# Mutating a nanobody against a Cache domain protein

The target is a Cache domain-containing protein from Pseudomonadota, and the sequence used here may cover only one domain of it.

Target sequence: MGTPEEAQAMSQKAAALVNEKGEEAFGVFAAKDGGFIEKDLYVFCMDLEGNMLSHAVKPDLVGKNLKDFNKYGDHLFQDMIKVASDSGEGWVDYKWPYPGSDEVKDKTSYIIKNDKGFFCGVGAYK

The binder is a nanobody (VHH) of 124 residues.

Starting sequence: QVQLQESGGGLVQTGGSLRLSCKASGRTSSIILVAWSRQAPGKQREFVASILIKLGITYYSGSVKGRFTVSRDNAKETVYLQMNDLKPEDSAVYYCAAFAFVTGGGDTRIRRYWGRGTQVTVSS

Here is the predicted structure of the unmutated complex.
Amino acid sequence: MGTPEEAQAMSQKAAALVNEKGEEAFGVFAAKDGGFIEKDLYVFCMDLEGNMLSHAVKPDLVGKNLKDFNKYGDHLFQDMIKVASDSGEGWVDYKWPYPGSDEVKDKTSYIIKNDKGFFCGVGAYK
Amino acid sequence: QVQLQESGGGLVQTGGSLRLSCKASGRTSSIILVAWSRQAPGKQREFVASILIKLGITYYSGSVKGRFTVSRDNAKETVYLQMNDLKPEDSAVYYCAAFAFVTGGGDTRIRRYWGRGTQVTVSS
């Protein structure tokens, strides 16, 4: 399993790529050999209104507004939007299904707002 | 600002095909992603398919993968949804949404724009 330190490093690398390439980074994040899918680490991106822009594991979320998503007991994307808006970056703890499974596990993601006006995150399961 | 107009909906029999169009106007060069969604009566709006405009990379929901194809014609500012092997459960109002960069007050944001929707009805 990926560690929080590995998740933060990948999140920083993802933010740098978005700052360089804009939305072209989404193709790299989705690619099996793009350097952004390792172990259970992957990149997701969301705008500040809660619209999913990129998700390497659940691409069917792309285009949905998830701001009020609370299936697992809290408003995790509101927390992420707040961190991105207030601090620019930081950790958010939440519950999320493990890749390839219906098992919901504790997860922590490092969220970074980029200079294109949205944020991306990479999370580690606990 | 971006405006979207869907067209191409209609009545079709099970097993038939339709092609939907999503024509964009306004500041179309700022569009990064177009997504198709659908909403049947009494159900929540659900994702169907999407395309990254610049790269041409496409994504599909599991329920339509292999039957639907999203594509783009950037010269016409149009995204298409080709729907084959249609089933009664595909009946819905289909919406396109565009996600575009917007600059205001010295800040860059992404904003979502919706079309008005087009009805697809698949009869038995």
């Amino acid at each position: 399993m990926g560690t929080p330190e590995e998740a933060q490093a990948m999140s920083q690398k993802a933010a740098a790529l978005v700052n360089e390439k804009g939305e072209e980074a989404f193709g790299v994040f989705a690619a099996k050999d793009g350097g952004f899918i390792e172990k259970d680490l992957y990149v997701f991106c969301m705008d500040l209104e809660g619209n999913m822009l990129s998700h390497a594991v659940k691409p069917d979320l792309v285009g949905k507004n998830l701001k009020d998503f609370n299936k697992y007991g809290d408003h995790l994307f509101q927390d992420m939007i707040k961190v991105a808006s207030d601090s620019g970056e930081g950790w958010v703890d939440y519950k999320w299904p493990y890749p390839g499974s219906d098992e919901v596990k504790d997860k922590t993601s490092y969220i970074i707002k980029n200079d294109k006006g949205f944020f991306c995150g990479v999370g580690a399961y606990k | 600002q971006v405006q979207l107009q869907e067209s191409g909906g209609g009545l079709v029999q099970t097993g038939g095909s339709l092609r939907l169009s999503c024509k964009a106007s306004g500041r179309t060069s700022s569009i990064i992603l177009v997504a198709w969604s659908r909403q049947a009566p009494g159900k929540q709006r659900e994702f169907v398919a999407s395309i990254l405009i610049k790269l041409g990379i496409t994504y599909y929901s599991g329920s339509v993968k292999g039957r639907f194809t999203v594509s783009r014609d950037n010269a016409k500012e149009t995204v298409y949804l080709q729907m084959n092997d249609l089933k009664p459960e595909d009946s819905a109002v289909y919406y396109c949404a565009a996600f575009a960069f917007v600059t205001g007050g010295g800040d860059t944001r992404i904003r979502r724009y919706w079309g008005r929707g087009t009805q697809v009805t698949v009869s038995s």

Numbering is sequential along each chain and follows no antibody scheme. Nothing here has been tested at the bench: all structures and all effects on binding are computed.

The site on the target includes a helical stretch with acidic E23 and E24 followed by F26 and G27, and a helix-and-loop segment running from P59 to K64. Strands contribute D47, N51, L53 and F118, and a loop adds K116.

In the starting model, the binder's CDR1 rests I32 on target E23 and L33 on target V62. CDR2 sets L52, L55 and Y59 against target F26, E24 and P59 respectively, while framework F47 covers target D60, V62 and K64. CDR3 lies across the strand residues and reaches target K116. Each step mutates the baseline, meaning the best design so far.

## Step 1: A35Q/F101Y

Carrying A35Q/F101Y, the binder is predicted to attach to the target more firmly. In CDR1, A35 only grazes target G63, whereas the longer glutamine packs against it. In CDR3, F101 lies on target K116; the tyrosine instead rests on target E23 and hydrogen-bonds to both its side chain and its backbone. Binder F47 loses its packing on target V62, as does binder R112 on target N51.

The added hydroxyl is a plausible source of the gain, though this step cannot separate the two mutations. Both enter the baseline.

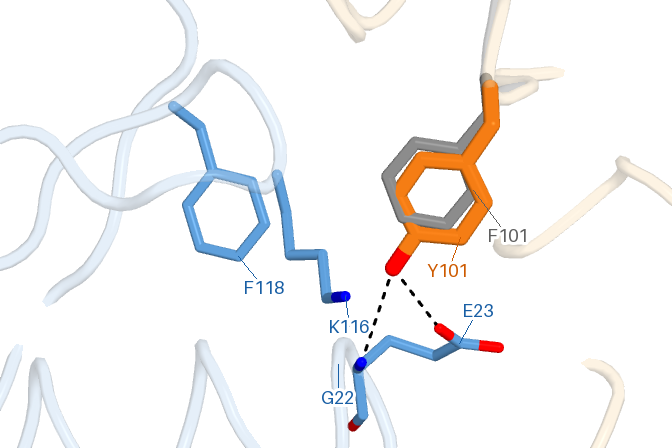
F101Y beside target G22, E23, K116 and F118, with the old side chain in gray, the new one in orange and target residues in blue. Each close-up shows one of several predicted models, with close polar atoms joined by dashes; some don't hold up in repeat predictions, and the text doesn't count them.

## Step 2: L55D

L55D is expected to weaken binding greatly. In the baseline, this CDR2 leucine lies against target E24, and with aspartate there the model finds no reliable way to seat the binder. In the baseline's arrangement the new carboxylate would face a glutamate, so charge repulsion is a reasonable inference. L55 stays.

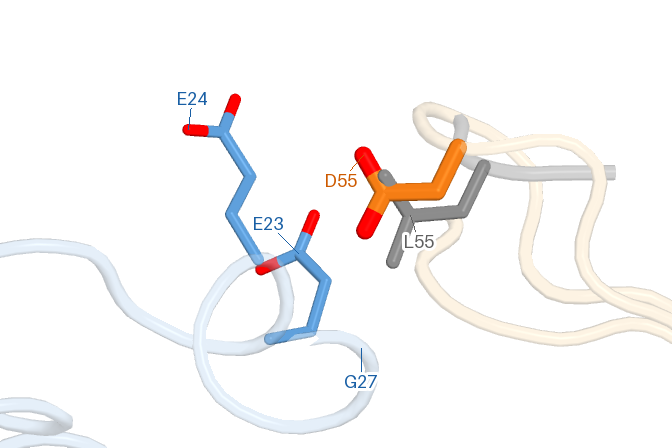
L55D with target E23, E24 and G27.

## Step 3: S50G/Y101F

With S50G/Y101F, modelled binding suffers badly. S50 in CDR2 makes only glancing contact with target V62, while binder Y101 hydrogen-bonds to target E23. Glycine removes the first side chain, and phenylalanine removes the hydroxyl from the second. The resulting complex is too uncertain to show which loss matters, and neither mutation is kept.

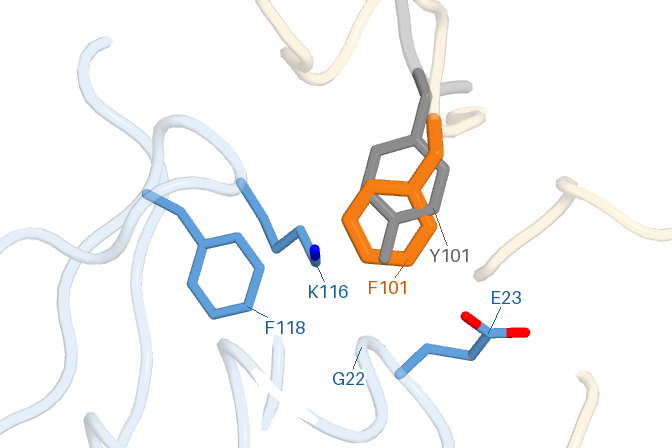
Y101F, one of this pair, with target G22, E23, K116 and F118.

## Step 4: S50K

For S50K, the computed verdict on binding is strongly unfavorable. A small serine at the edge of target V62 becomes a long, charged lysine, and no dependable binding mode emerges. There may be too little room for lysine, or too little water around its charge beside a nonpolar valine. The baseline keeps S50.

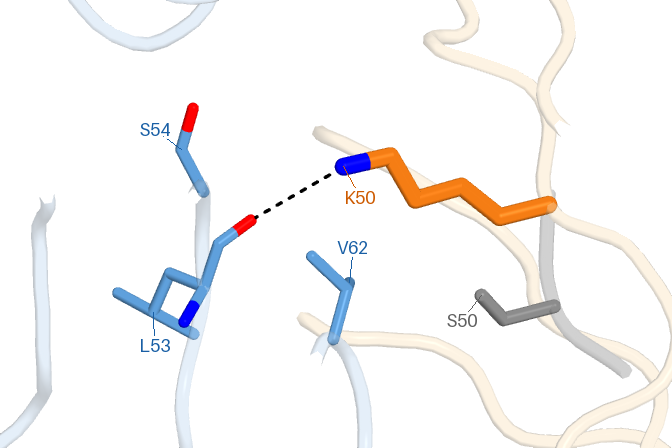
S50K next to target L53, S54 and V62.

## Step 5: Y59W

The prediction for Y59W amounts to a large setback. Y59 in CDR2 lies against target P59 and V62 in the baseline, but the tryptophan variant cannot be placed with confidence. The larger indole may crowd this part of the interface. The mutation is dropped.

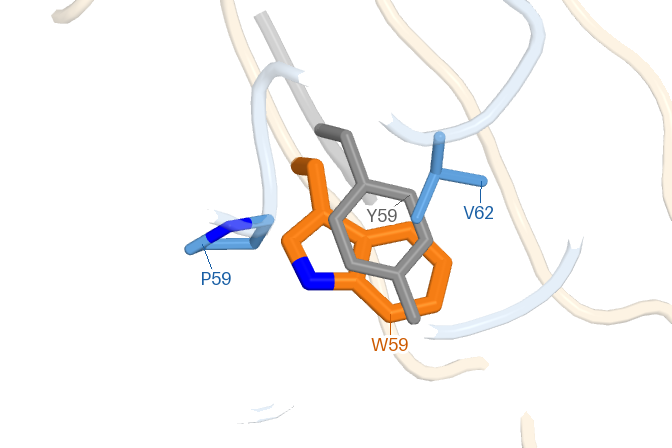
Y59W with target P59 and V62.

## Step 6: Y59F

Versus the baseline, the Y59F variant is predicted to be the weaker binder. Only a hydroxyl is removed, yet the ring no longer holds a consistent contact with target P59, V62 or any other target residue. The tyrosine shows no hydrogen bond to the target, so the contacts do not explain why the two rings behave differently. The baseline is unchanged.

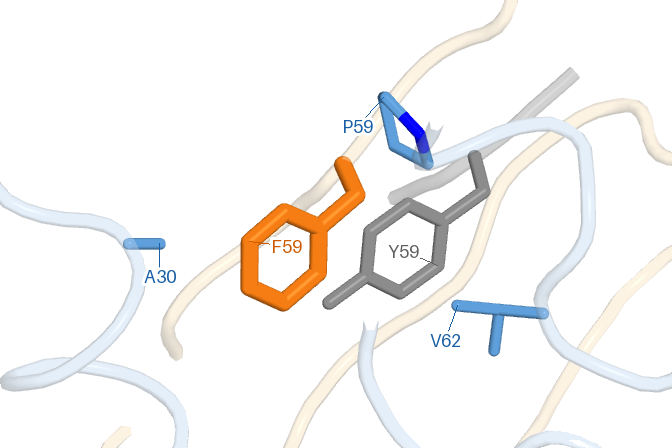
Y59F near target A30, P59 and V62.

## Step 7: Y59G/Y101N

Carrying Y59G/Y101N, the binder is expected to attach far less firmly. Two rings disappear at once, one from target P59 and V62 and the other from target E23, and the model settles on no trustworthy complex. Asparagine can form hydrogen bonds but has much less reach than tyrosine. This step alone cannot apportion the loss, and the pair is discarded.

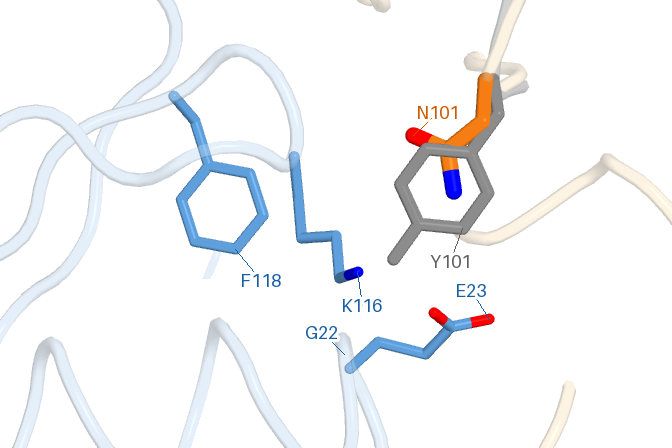
Y101N among target G22, E23, K116 and F118.

## Step 8: Y59L

Y59L is expected to weaken binding sharply. A branched aliphatic side chain replaces the flat ring on target P59 and V62, and the binder's placement becomes uncertain. Hydrophobic character alone appears insufficient at this position, even though both target residues are nonpolar. The baseline stands.

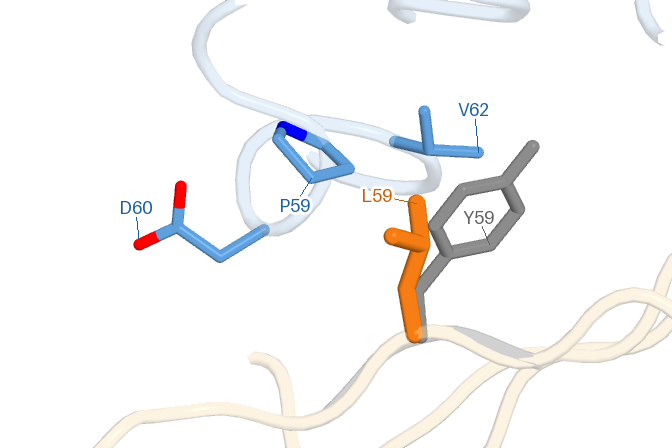
Y59L, overlaid on the baseline's pose, with target P59, D60 and V62.

## Step 9: L52W

With L52W, predicted binding suffers heavily. L52 in CDR2 sits against target F26, whereas the tryptophan variant yields no credible bound structure. Two aromatic rings can pair well when there is space, but leucine may already fill the room available here. L52 is retained.

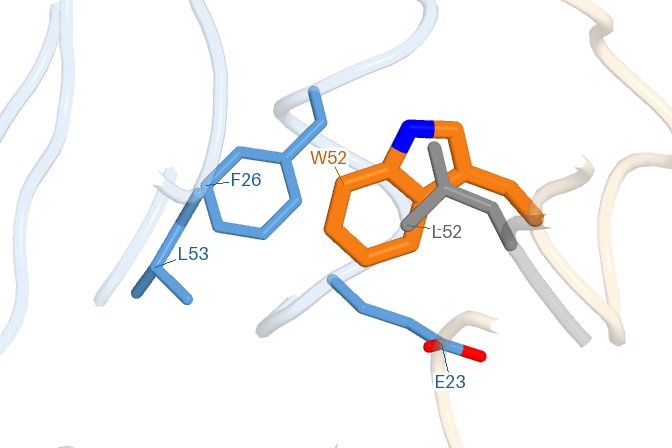
L52W with target E23, F26 and L53.

## Step 10: T108S

The computed call on T108S is unfavorable. This CDR3 residue contacts target K116 as either threonine or serine, but in the variant binder Y101 loses its packing on target E23. Threonine's branched side chain may help hold the loop in a shape that seats the tyrosine. T108 stays.

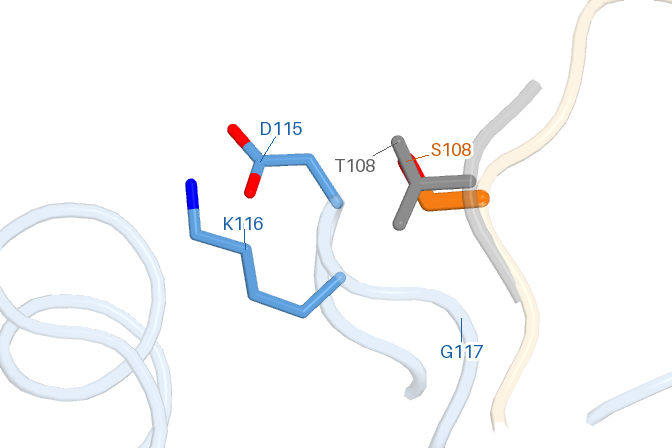
T108S beside target D115, K116 and G117.

## Step 11: Y101F

Y101F on its own comes out as a large predicted setback. Phenylalanine keeps the ring but cannot make tyrosine's hydrogen bonds to target E23, and the binder no longer has a well-defined position. Because only the hydroxyl differs, this step isolates its importance in the present baseline. It also shows that Y101F could account for the loss in step 3 without S50G. Y101 is kept.

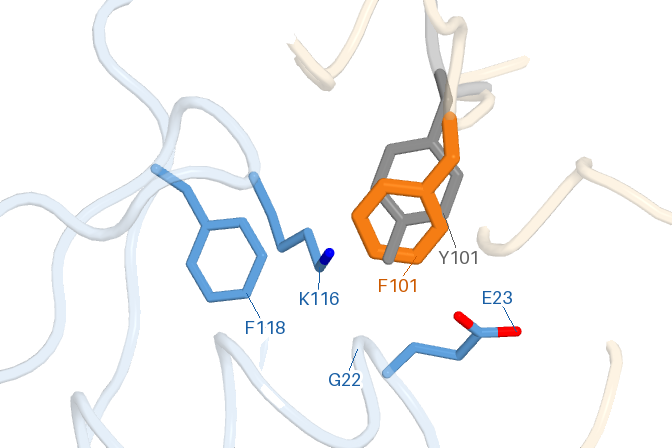
The single mutation Y101F with target G22, E23, K116 and F118.

## Step 12: L33I/Y101F

Against the baseline, L33I/Y101F is modelled as much the weaker binder. L33 in CDR1 contacts target V62, and isoleucine moves its branch point closer to the backbone. The hydrogen bonds from binder Y101 to target E23 are again removed, and no reliable complex results. Since Y101F alone does comparable damage, the only lesson on L33I is that it offers no rescue. Neither is adopted.

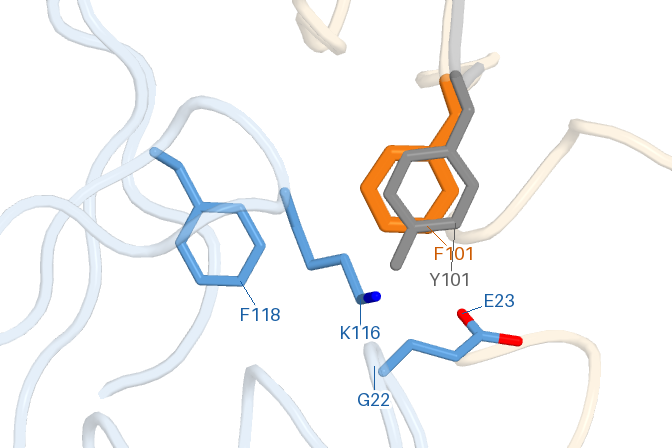
Y101F from the L33I/Y101F variant, with target G22, E23, K116 and F118.

## Step 13: Y101H

Carrying Y101H, the binder is predicted to hold the target far less firmly. Histidine is aromatic and can hydrogen-bond, yet the model cannot place this variant with any certainty. Its nitrogens lie closer to the backbone than tyrosine's hydroxyl does, so they may fall short of target E23. The baseline keeps tyrosine.

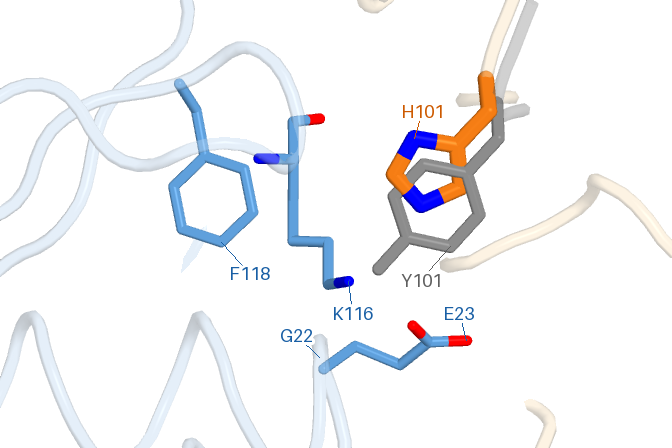
Y101H with target G22, E23, K116 and F118.

## Step 14: Y59G

Y59G is expected to improve binding greatly. The ring's packing on target P59 and V62 disappears, and glycine merely brushes target P59 and D60. The gains lie elsewhere: binder S50 now hydrogen-bonds to the backbone of target V62, binder F47 reaches target G63, and binder L55 moves off target E24 and onto F26. Binder Q35 loses its packing on target G63.

Removing the side chain, perhaps helped by glycine's flexibility, seems to let CDR2 settle into a better fit that tryptophan, phenylalanine and leucine do not allow. The step 7 variant differs from this one only by Y101N, which points to the asparagine as the cause of that loss. Y59G joins the baseline.

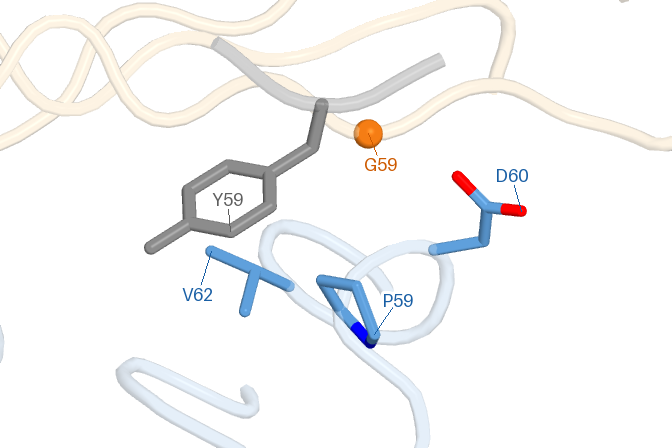
Y59G with target P59, D60 and V62.

## Step 15: L55D/Y101F

With L55D/Y101F, predicted binding is essentially unaffected. Binder L55 lies on target F26 and G27; aspartate gives up F26 but stays against G27 and hydrogen-bonds to its backbone. Binder F101 loses the hydrogen bonds to target E23 while packing against target E23, K116 and F118. Binder L52 also picks up target V62.

Each mutation is very damaging alone on the earlier baseline, so context matters. With G59 present, position 55 no longer rests on target E24, which may ease repulsion, and the interface may depend less on the tyrosine hydroxyl. The two mutations could also offset each other. The baseline keeps L55 and Y101.

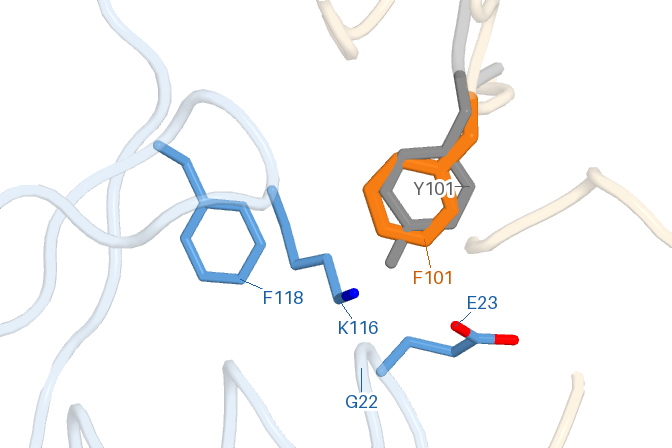
Y101F from the L55D/Y101F variant, with target G22, E23, K116 and F118.

## Step 16: Q35A

For Q35A, the computed verdict is favorable. This restores the starting residue in CDR1. Glutamine only skims target G63 in the current baseline, and alanine does the same, so the contacts do not explain the gain. A long polar side chain may simply be a burden once it no longer packs on the target. A35 is carried forward.

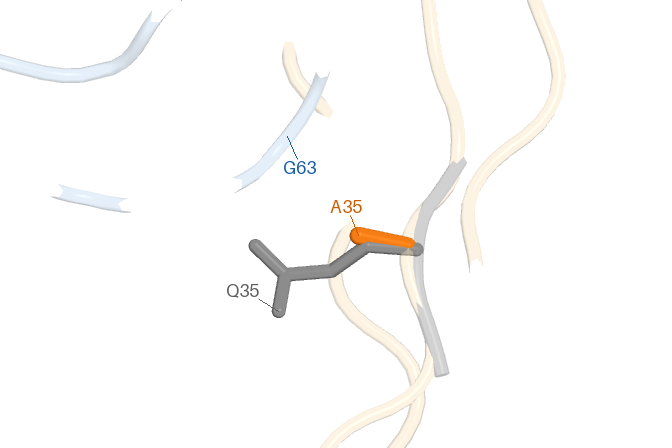
Q35A next to target G63.

## Step 17: Y101D

The prediction for Y101D is a major setback. Tyrosine's packing and hydrogen bonds at target E23 give way to an aspartate with no lasting target contact, and binder I110 loses its contact with target D47. Aspartate is short and negatively charged, so poor reach and repulsion from the glutamate are both likely contributors. Y101 remains.

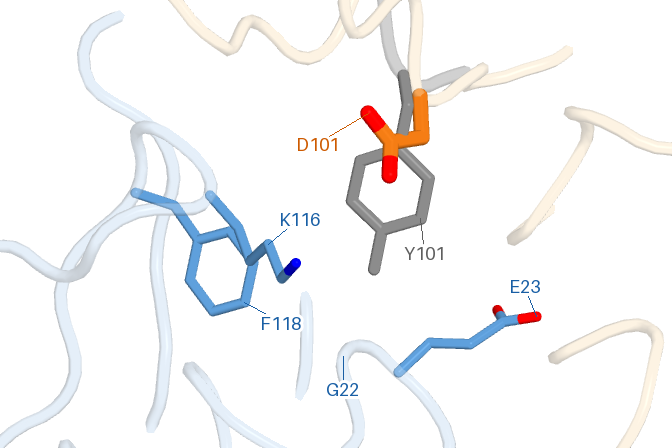
Y101D with target G22, E23, K116 and F118.

## Step 18: S50A/I110V

Versus the baseline, S50A/I110V is predicted to be a far weaker binder. Alanine at binder position 50 loses the hydrogen bond to the backbone of target V62 and hardly reaches that residue. In CDR3, V110 keeps isoleucine's contacts with target D47 and F118 and adds target L53. Binder L33 shifts from target V62 to L53, and binder L55 leaves target G27.

Since valine preserves its neighbors, the missing serine hydroxyl is the likelier cause, although neither mutation is tested alone. Both are discarded.

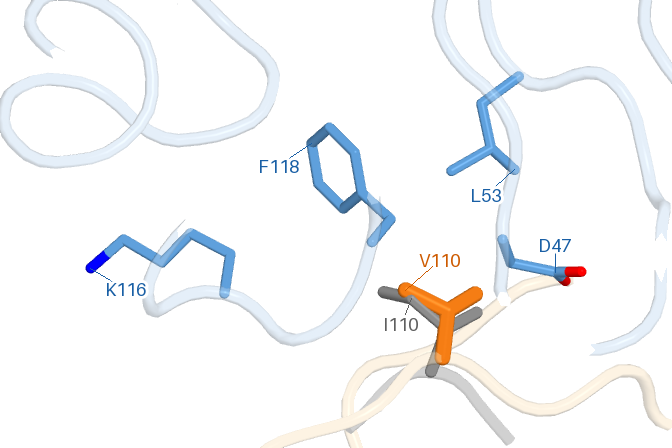
I110V with target D47, L53, K116 and F118.

## The final design

The best design is the baseline from step 16. It differs from the start by Y59G/F101Y and is predicted to bind far better, with a confidently modelled interface.

Final sequence: QVQLQESGGGLVQTGGSLRLSCKASGRTSSIILVAWSRQAPGKQREFVASILIKLGITGYSGSVKGRFTVSRDNAKETVYLQMNDLKPEDSAVYYCAAFAYVTGGGDTRIRRYWGRGTQVTVSS

Several unchanged binder residues make contacts absent from the starting model. K54 in CDR2 forms salt bridges with target E23 and E24. In the framework, Y60 makes a backbone hydrogen bond to target D60, and K65 forms a salt bridge with the same residue.

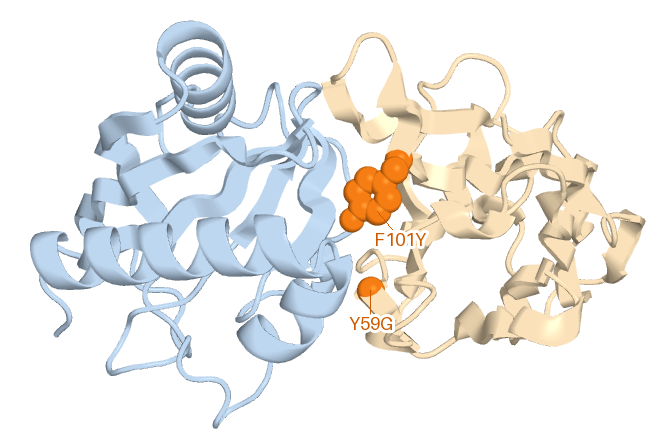
The whole final complex, with the target in pale blue, the binder in pale orange and side chains that differ from the start as orange spheres.

## What this target wants from a binder

The predictions favor tyrosine at binder position 101, where a long aromatic side chain delivers a hydroxyl to target E23. Histidine, asparagine and aspartate all fare badly. Removing the hydroxyl is very costly with Y59 present, and is tolerated in the one variant that also carries G59 and D55.

At binder position 59 they favor glycine over every larger residue tried, apparently because giving up local packing lets neighboring residues fit better. That fit has a small serine at binder position 50 hydrogen-bonding to the backbone of target V62, and leucines at binder positions 52 and 55 against target F26. In CDR3, threonine is preferred to serine at 108, beside target K116, while I110 covers target D47 and F118. Binder K54 and K65 complement the site's acidic residues, though no step tests them.

The predictions argue against lysine at binder position 50, tryptophan at 52, and bulky replacements at 59. Glutamine at 35 is worse than alanine once G59 is in place. An acidic side chain is best avoided wherever it would directly face target E23 or E24.